# Reading a nanobody's interface with an AMP-binding enzyme domain

The surface in question is a short strand, the loops around it and a helix near the end of the chain, together offering backbone hydrogen bonds and largely nonpolar side chains. It belongs to an AMP-binding enzyme C-terminal domain-containing protein from Pentapetalae, and the binder covering it is a 126-residue nanobody. Every structure and binding outcome here is computed, not measured.

Target: MMMCGSEKEVESVLYWNPAVNEAAVVAKPDKFYGVTPCAFVCLKSAGLDCSVPSEDIMEFCKERLPHFLAPKTVVFTEALPKTSTVQKFVLREIAMSVG

Starting binder: QVQLVESGGGSVQAGGSLRLSCAASGNISNIYFMGWFRQAPGKEREGVAALIAEDGQTYYADSVKGRFTVSLDNAKNTVYLQMNSLKPEDTALYYCAALYERDSSKKGGGSYKLYWGQGTQVTVSA

The predicted pose of the binder on its target:
Amino acid sequence: MMMCGSEKEVESVLYWNPAVNEAAVVAKPDKFYGVTPCAFVCLKSAGLDCSVPSEDIMEFCKERLPHFLAPKTVVFTEALPKTSTVQKFVLREIAMSVG
Amino acid sequence: QVQLVESGGGSVQAGGSLRLSCAASGNISNIYFMGWFRQAPGKEREGVAALIAEDGQTYYADSVKGRFTVSLDNAKNTVYLQMNSLKPEDTALYYCAALYERDSSKKGGGSYKLYWGQGTQVTVSA
Repeated sequence: MMMCGSEKEVESVLYWNPAVNEAAVVAKPDKFYGVTPCAFVCLKSAGLDCSVPSEDIMEFCKERLPHFLAPKTVVFTEALPKTSTVQKFVLREIAMSVG
Repeated sequence: QVQLVESGGGSVQAGGSLRLSCAASGNISNIYFMGWFRQAPGKEREGVAALIAEDGQTYYADSVKGRFTVSLDNAKNTVYLQMNSLKPEDTALYYCAALYERDSSKKGGGSYKLYWGQGTQVTVSA
């Protein structure tokens, strides 16, 4: 299971990406890896959200983090449902809704 | 593309009830998740209730459990939030959100988009 500190480390790396305005990362259950990071990403140019491929986000993380911490799932959003850590369960439920 | 339109907000006294609607239109065949979120002035947007499209399973924030009910009318592609026993703390702008797979040009991808409506105001007076 991915530790809480690992989620914050991935989030911190994502904030260095020039296209990213906000990010939140949760652990998503995975049949092969146990859990994988799922990144919720709000881009600085929200009206251009289809201009950044999810692969760019994933590769950015692979270059800067251990391989297993790079997100396998990216959810783009215009407004991050970001709260205190108490709202992570909502993000987890969204992450689990995708295969 | 998907369009989400919320309605049903208004003003009510504490203890009262309201029913919110979120109508989805456009290419809606691949909705994975629909949910209700709210944002009070000066606060962050928080999750309230959610419904998983595949099996209809629902989820509620602890603060609304037992008082709010989310439901789906498949014929109208509309999600409802029945809000009972309303409290002043429930005052907020309520948003509907829906999760779709982003652009099908990428197969097996892991790329998704969470769409938002414009919001409907709920005001609960003491």

Numbering runs sequentially along each chain, without an antibody numbering scheme. Each step mutates the incumbent, the best binder so far, and is judged against it.

## 1. Tyr112Val

Would Tyr112Val likely compromise the binder's hold on the target?

Result: Yes, likely compromising it severely. In CDR3, Tyr112 hydrogen-bonds backbone to backbone with target Val74 and Phe76, while packing against target Thr73, Val75 and Val98. Valine probably cannot span that patch, and the variant has no reliable pose.

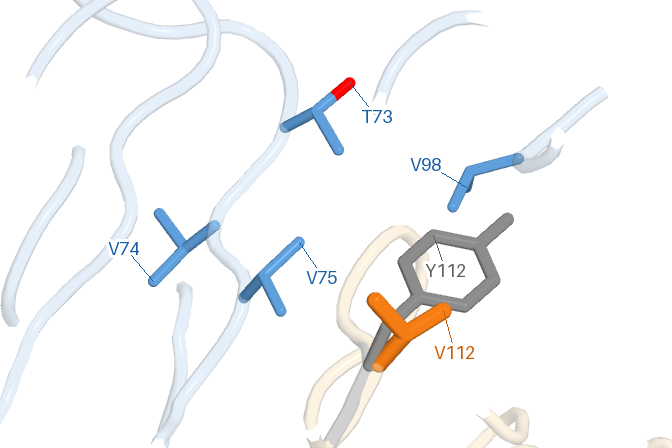
Tyr112Val beside target Thr73, Val74, Val75 and Val98, with the old side chain gray, the new one orange and target residues blue. Throughout, dashed lines are the polar contacts of just the one model drawn; only those that persist from model to model count as bonds in the text.

## 2. Lys106His/Tyr112Met

In which direction does Lys106His/Tyr112Met push binding?

Result: Steeply downward, in the prediction. The binder's Lys106, in CDR3, has no stable contact to lose, so suspicion falls on methionine, which is nonpolar but lacks tyrosine's flat ring. No dependable pose emerges to separate the two.

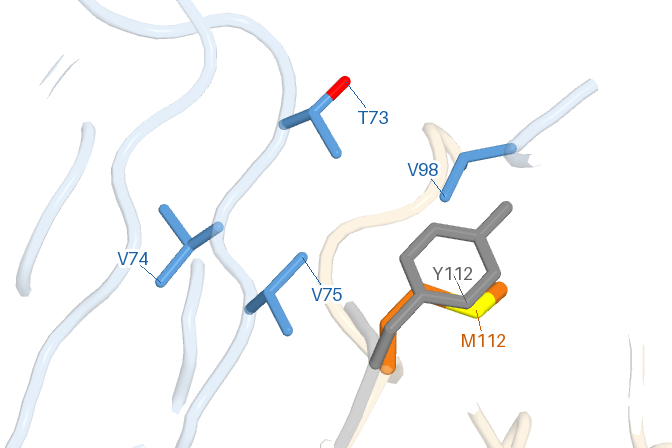
Tyr112Met beside target Thr73, Val74, Val75 and Val98.

## 3. Leu99Gly

Is the Leu99Gly variant worse at binding than the incumbent?

Result: Yes, it is predicted to be far worse. Leu99 in CDR3 rests against Ile94 and Val98 of the target helix. Glycine removes that side chain and may loosen the loop; the binder's placement becomes uncertain.

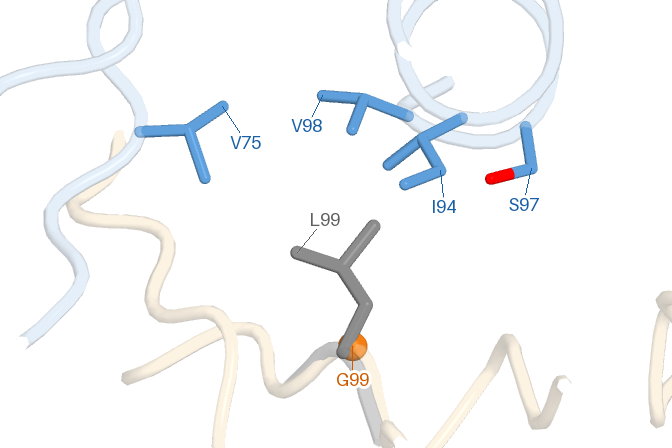
Leu99Gly near target Val75, Ile94, Ser97 and Val98.

## 4. Gly110His

Would you expect Gly110His to destabilise the complex?

Result: No, stability likely stays about the same. Gly110 in CDR3 makes a backbone hydrogen bond with target Val74, whereas histidine only grazes target Ser54. The contacts do not explain this tolerance, and the incumbent stays.

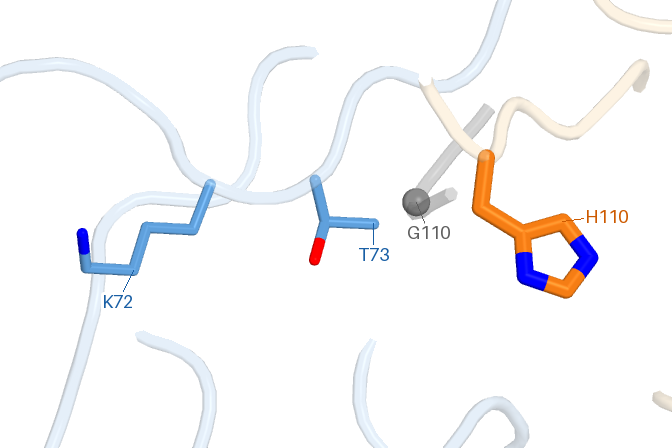
Gly110His near target Lys72 and Thr73.

## 5. Phe33Asp

Would Phe33Asp likely compromise the hold?

Result: Yes, the hold probably weakens greatly. Phe33 in CDR1 lies against target Ile94. Aspartate would put a short, charged group by that nonpolar side chain and near acidic target Glu93, which may explain why no convincing pose appears.

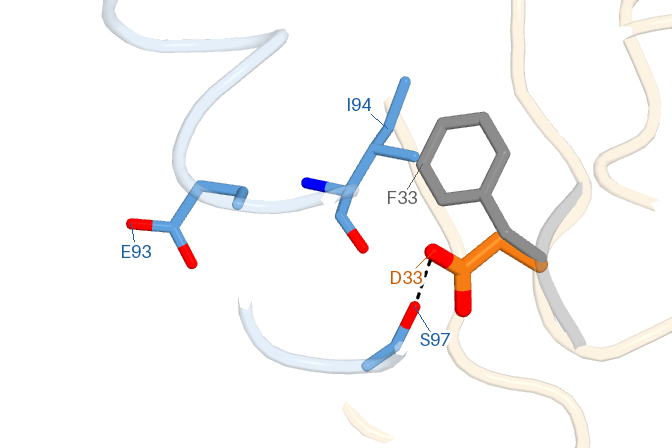
Phe33Asp near target Glu93, Ile94 and Ser97.

## 6. Tyr112Arg/Leu114Pro

Which way does Tyr112Arg/Leu114Pro push binding?

Result: Far downward, as modelled, with no trustworthy pose. Leu114 in CDR3 pairs its backbone with target Phe76 and touches target Thr77 and Pro81. Proline lacks the amide hydrogen used in strand pairing, while arginine brings charge to Tyr112's largely nonpolar patch. Either could be responsible.

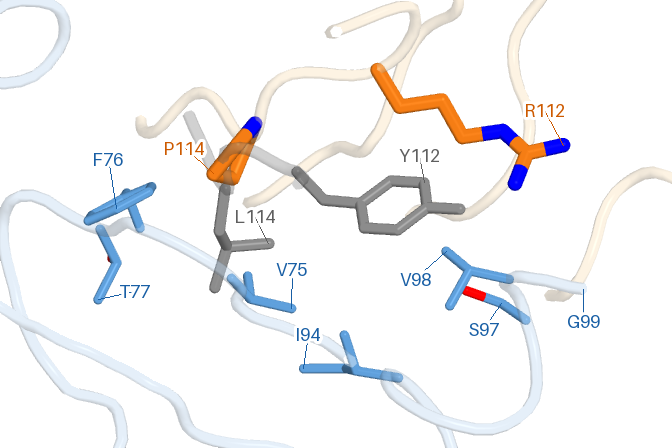
Tyr112Arg/Leu114Pro laid onto the earlier design's pose, near target Val75, Phe76, Thr77, Ile94 and Val98.

## 7. Leu99Arg/Lys106Arg

Is Leu99Arg/Lys106Arg a worse binder than the incumbent?

Result: Yes, far worse by prediction, and its position is unresolved. Lys106Arg preserves charge at a site without lasting contacts. The likelier culprit is the long, charged arginine replacing leucine against target Ile94 and Val98.

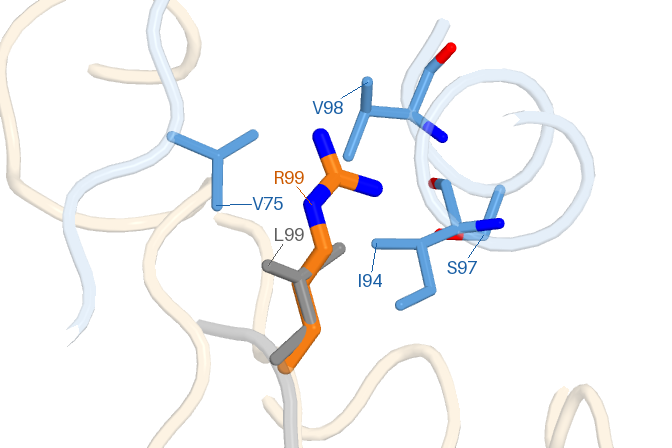
Leu99Arg laid onto the earlier design's pose, near target Val75, Ile94, Ser97 and Val98.

## 8. Leu114Met

Would you expect Leu114Met to destabilise the complex?

Result: Yes, the complex is likely destabilised. Methionine keeps leucine's nonpolar character and approximate size, yet yields no reliable pose. Leucine's branched shape may matter beside target Thr77 and Pro81.

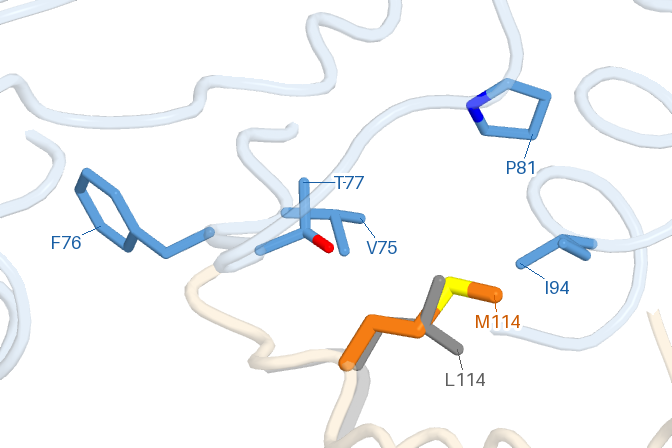
Leu114Met near target Phe76, Thr77, Pro81 and Ile94.

## 9. Ile52Val/Leu99Phe

Would Ile52Val/Leu99Phe likely compromise the hold?

Result: Yes, likely by a wide margin. Ile52 in CDR2 only brushes target Glu93 and Ser97, so shortening it seems the milder change. Phenylalanine may crowd Leu99's place against the target helix, but the paired mutations and uncertain pose leave this unproven.

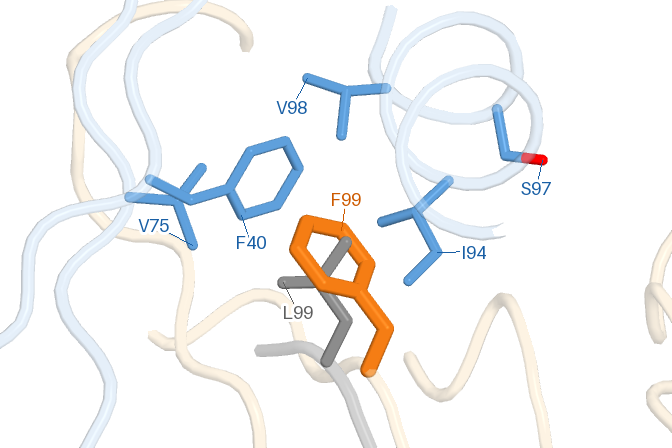
Leu99Phe near target Phe40, Val75, Ile94 and Val98.

## 10. Leu114Phe

In which direction does Leu114Phe push binding?

Result: The prediction moves sharply downward, and the pose is uncertain. A rigid ring may not fit where leucine meets target Thr77 and Pro81. As with methionine, being nonpolar appears insufficient.

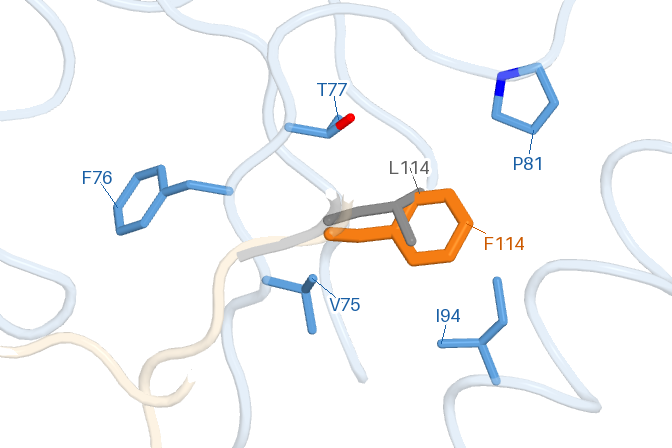
Leu114Phe near target Phe76, Thr77, Pro81 and Ile94.

## 11. Tyr112Asn

Is the Tyr112Asn variant worse at binding than the incumbent?

Result: Yes, it is predicted to be worse, with no dependable pose. Small, polar asparagine probably cannot replace the ring against target Val75 and Val98. Why it suffers less than valine is unclear.

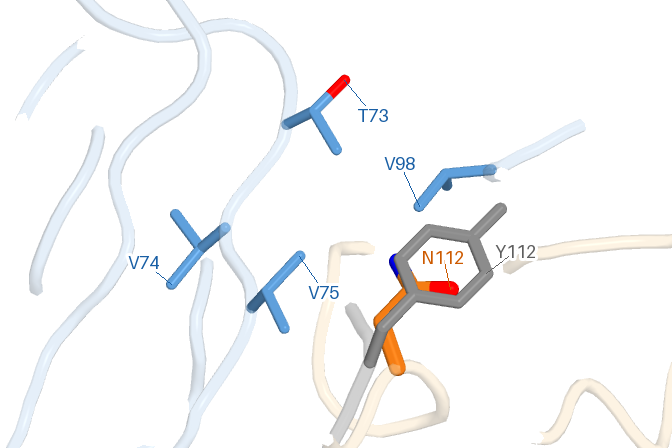
Tyr112Asn beside target Thr73, Val74, Val75 and Val98.

## 12. Arg102Asp/Lys106Ser

Would you expect Arg102Asp/Lys106Ser to destabilise the complex?

Result: Yes, it is likely destabilised, and no clear pose forms. Arg102 in CDR3 hydrogen-bonds to the backbone of target Asp49 and Val52 and leans on target Phe76. Aspartate lacks that reach and donor chemistry, although Lys106Ser may also contribute.

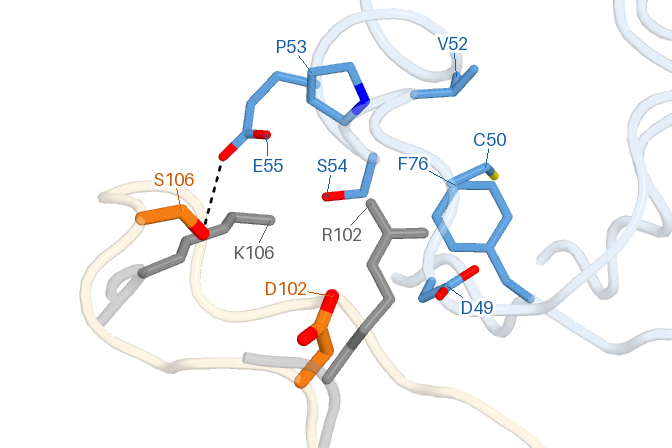
Arg102Asp/Lys106Ser near target Asp49, Val52, Ser54 and Phe76.

## 13. Phe33Tyr

Would Phe33Tyr likely compromise the hold?

Result: Unlikely; the hold would probably tighten greatly. Tyrosine keeps the ring against target Ile94 and adds packing with target Glu93, plausibly because its hydroxyl tip suits that polar neighbour. Elsewhere, the binder's Leu114 gains a backbone hydrogen bond to target Thr77, while its Leu99 loses contact with target Val98. This variant becomes the incumbent.

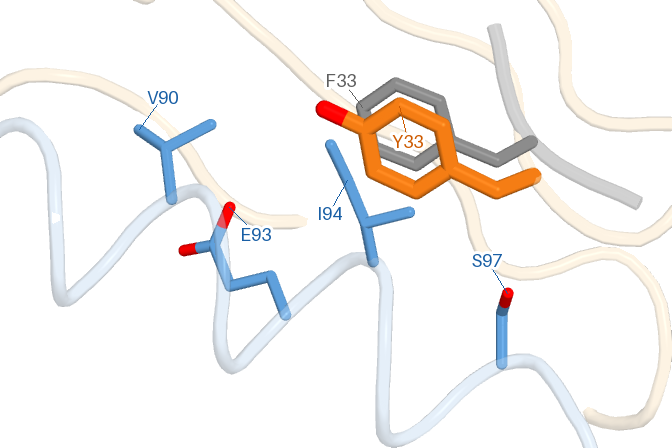
Phe33Tyr near target Val90, Glu93, Ile94 and Ser97.

## 14. Tyr33Asp/Leu114Asp

Which way does Tyr33Asp/Leu114Asp push binding?

Result: Strongly downward, by prediction, leaving no credible pose. Both original side chains now touch target Ile94, so the pair would trade nonpolar packing for negative charges. Aspartate at position 33 already fares badly alone in step 5; the cost at 114 cannot be separated.

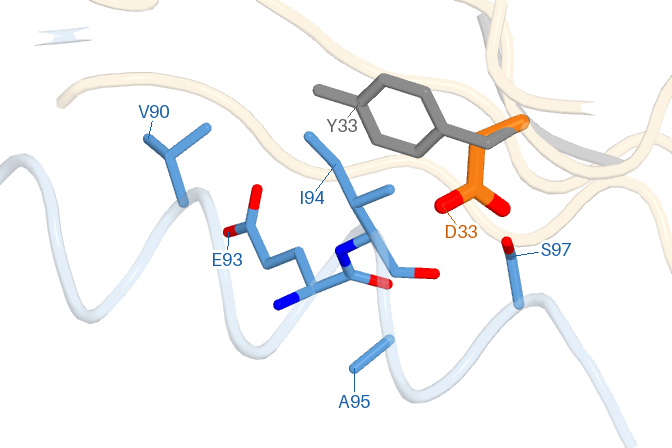
Tyr33Asp laid onto the earlier design's pose, near target Val90, Glu93, Ile94 and Ser97.

## 15. Lys113Arg

Is the Lys113Arg variant worse at binding than the incumbent?

Result: Yes, it is modelled as far worse. Lys113 in CDR3, salt-bridged to target Asp49 at the start, now only skims target Val75 and Phe76. Arginine skims these and target Cys50. Such faint contacts do not explain the drop.

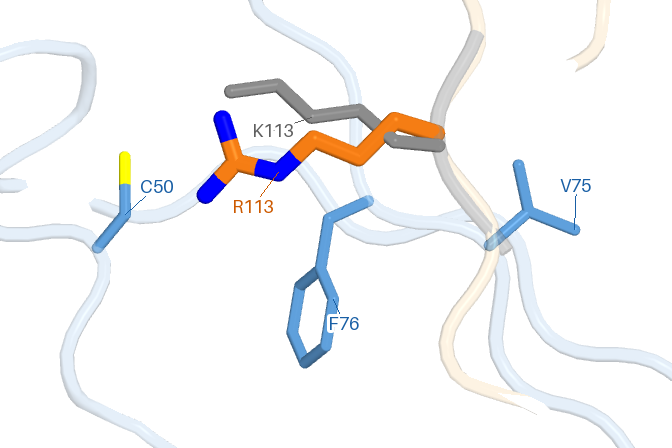
Lys113Arg near target Cys50, Val75 and Phe76.

## 16. Glu54Asp/Lys113Arg

Would you expect Glu54Asp/Lys113Arg to destabilise the complex?

Result: Yes, it is likely much less stable. Binder position 54, in CDR2, makes no lasting contact either way. Arg113 now hydrogen-bonds to the backbone of target Leu48 and packs against Leu48 and Phe76, but the binder's Gly110 loses its backbone bond with target Val74. Given step 15, arginine is the probable liability despite its added contacts.

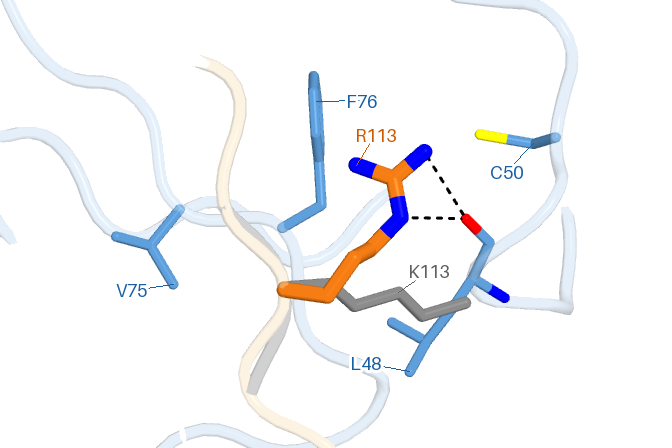
Lys113Arg near target Leu48, Cys50, Val75 and Phe76.

## 17. Tyr32Asp

Would Tyr32Asp likely compromise the hold?

Result: Yes, likely weakening it substantially. Tyr32 in CDR1 covers target Ser97 and Val98, whereas aspartate reaches only Ser97. The binder's Leu114 also loses its hydrogen bond to target Thr77. The ring probably matters for covering the end of the helix.

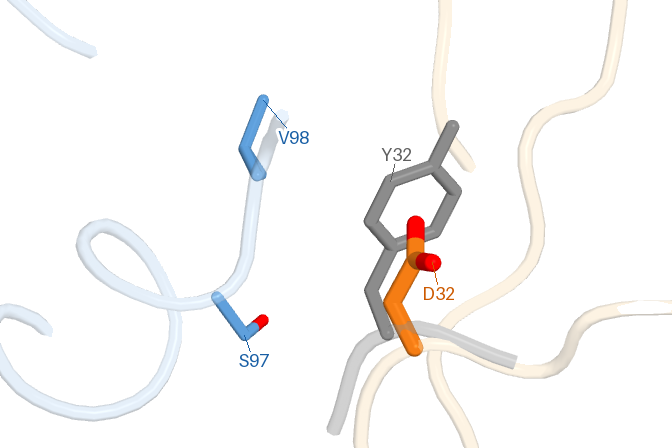
Tyr32Asp beside target Ser97 and Val98.

## 18. Lys107Asp/Ser111Val

In which direction does Lys107Asp/Ser111Val push binding?

Result: Upward, in the prediction, and this variant becomes the incumbent. Within CDR3, position 107 has no stable contact before or after. Ser111 merely grazes target Ser54, Val74 and Phe76, while valine packs against Ser54 and Phe76. Its nonpolar, strand-favoring side chain is a plausible cause, though neither mutation is tested alone.

Hydrogen bonds also shift. Binder Arg45, Gly47 and Gly110 gain backbone bonds to target Lys82, Gln87 and Lys72, respectively, while binder Arg102, Leu114 and Trp116 lose bonds to target Val52, Thr77 and Ala79.

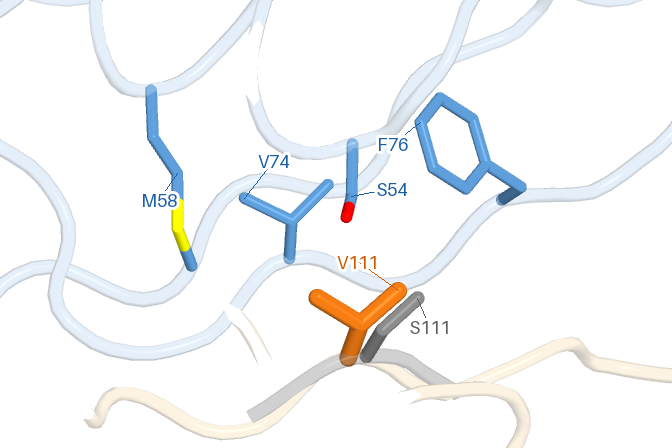
Ser111Val near target Ser54, Met58, Val74 and Phe76.

## 19. Tyr33Trp/Gly109Glu

Is Tyr33Trp/Gly109Glu a worse binder than the incumbent?

Result: Yes, it is predicted to be far worse. Tryptophan keeps target Ile94 but trades Glu93 for Ser97. In CDR3, Gly109 hardly touches target Lys72, whereas glutamate packs on target Met58 and salt-bridges target Lys62. Binder Glu44 and Leu99 gain packing on target Thr83 and Val98, but binder Arg45 loses its backbone bond with target Lys82. The bulkier ring or lost glycine flexibility may outweigh the gains.

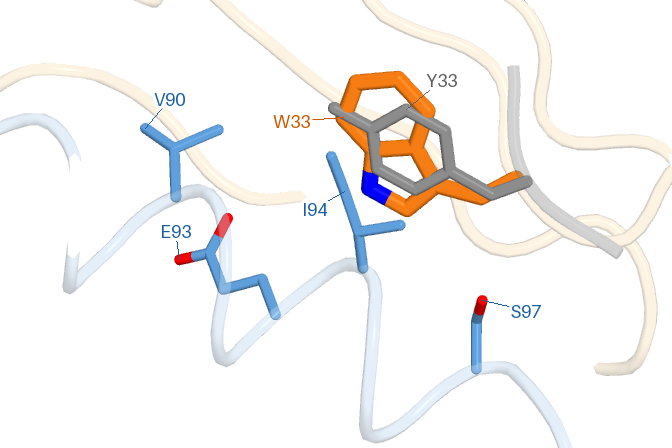
Tyr33Trp near target Val90, Glu93, Ile94 and Ser97.

## What this target wants from a binder

The best design carries Phe33Tyr/Lys107Asp/Ser111Val. Its interface is confidently modelled, and it is predicted to bind far better than the starting nanobody.

Final binder: QVQLVESGGGSVQAGGSLRLSCAASGNISNIYYMGWFRQAPGKEREGVAALIAEDGQTYYADSVKGRFTVSLDNAKNTVYLQMNSLKPEDTALYYCAALYERDSSKDGGGVYKLYWGQGTQVTVSA

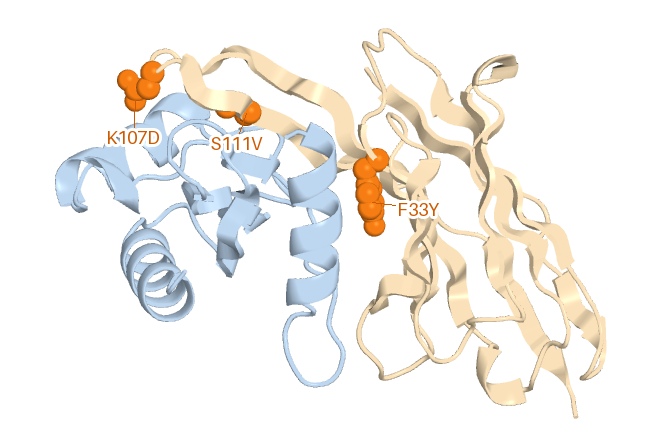
The whole final complex, with the target pale blue, the binder pale orange and side chains differing from the start as orange spheres.

The predictions favor a CDR3 that pairs with the target's backbone from Lys72 to Phe76, through binder positions 110, 112 and 114. They favor tyrosine at 112, leucine at 114, and arginine at 102 against target Phe76. Valine at 111, tested only alongside Asp107, also appears to suit Phe76.

Against the target helix, they favor binder Tyr32 over Ser97 and Val98, binder Tyr33 over Glu93 and Ile94, and binder Leu99 against Ile94. The binder's framework residues Phe37, Glu44, Arg45, Gly47 and Trp116 complete the interface, though none is mutated here.

They disfavor charge in place of the binder's nonpolar contacts, smaller residues at 32, 99 or 112, reshaped side chains at 114, and arginine at 113. Extra bulk or a new salt bridge does not by itself bring better predicted binding.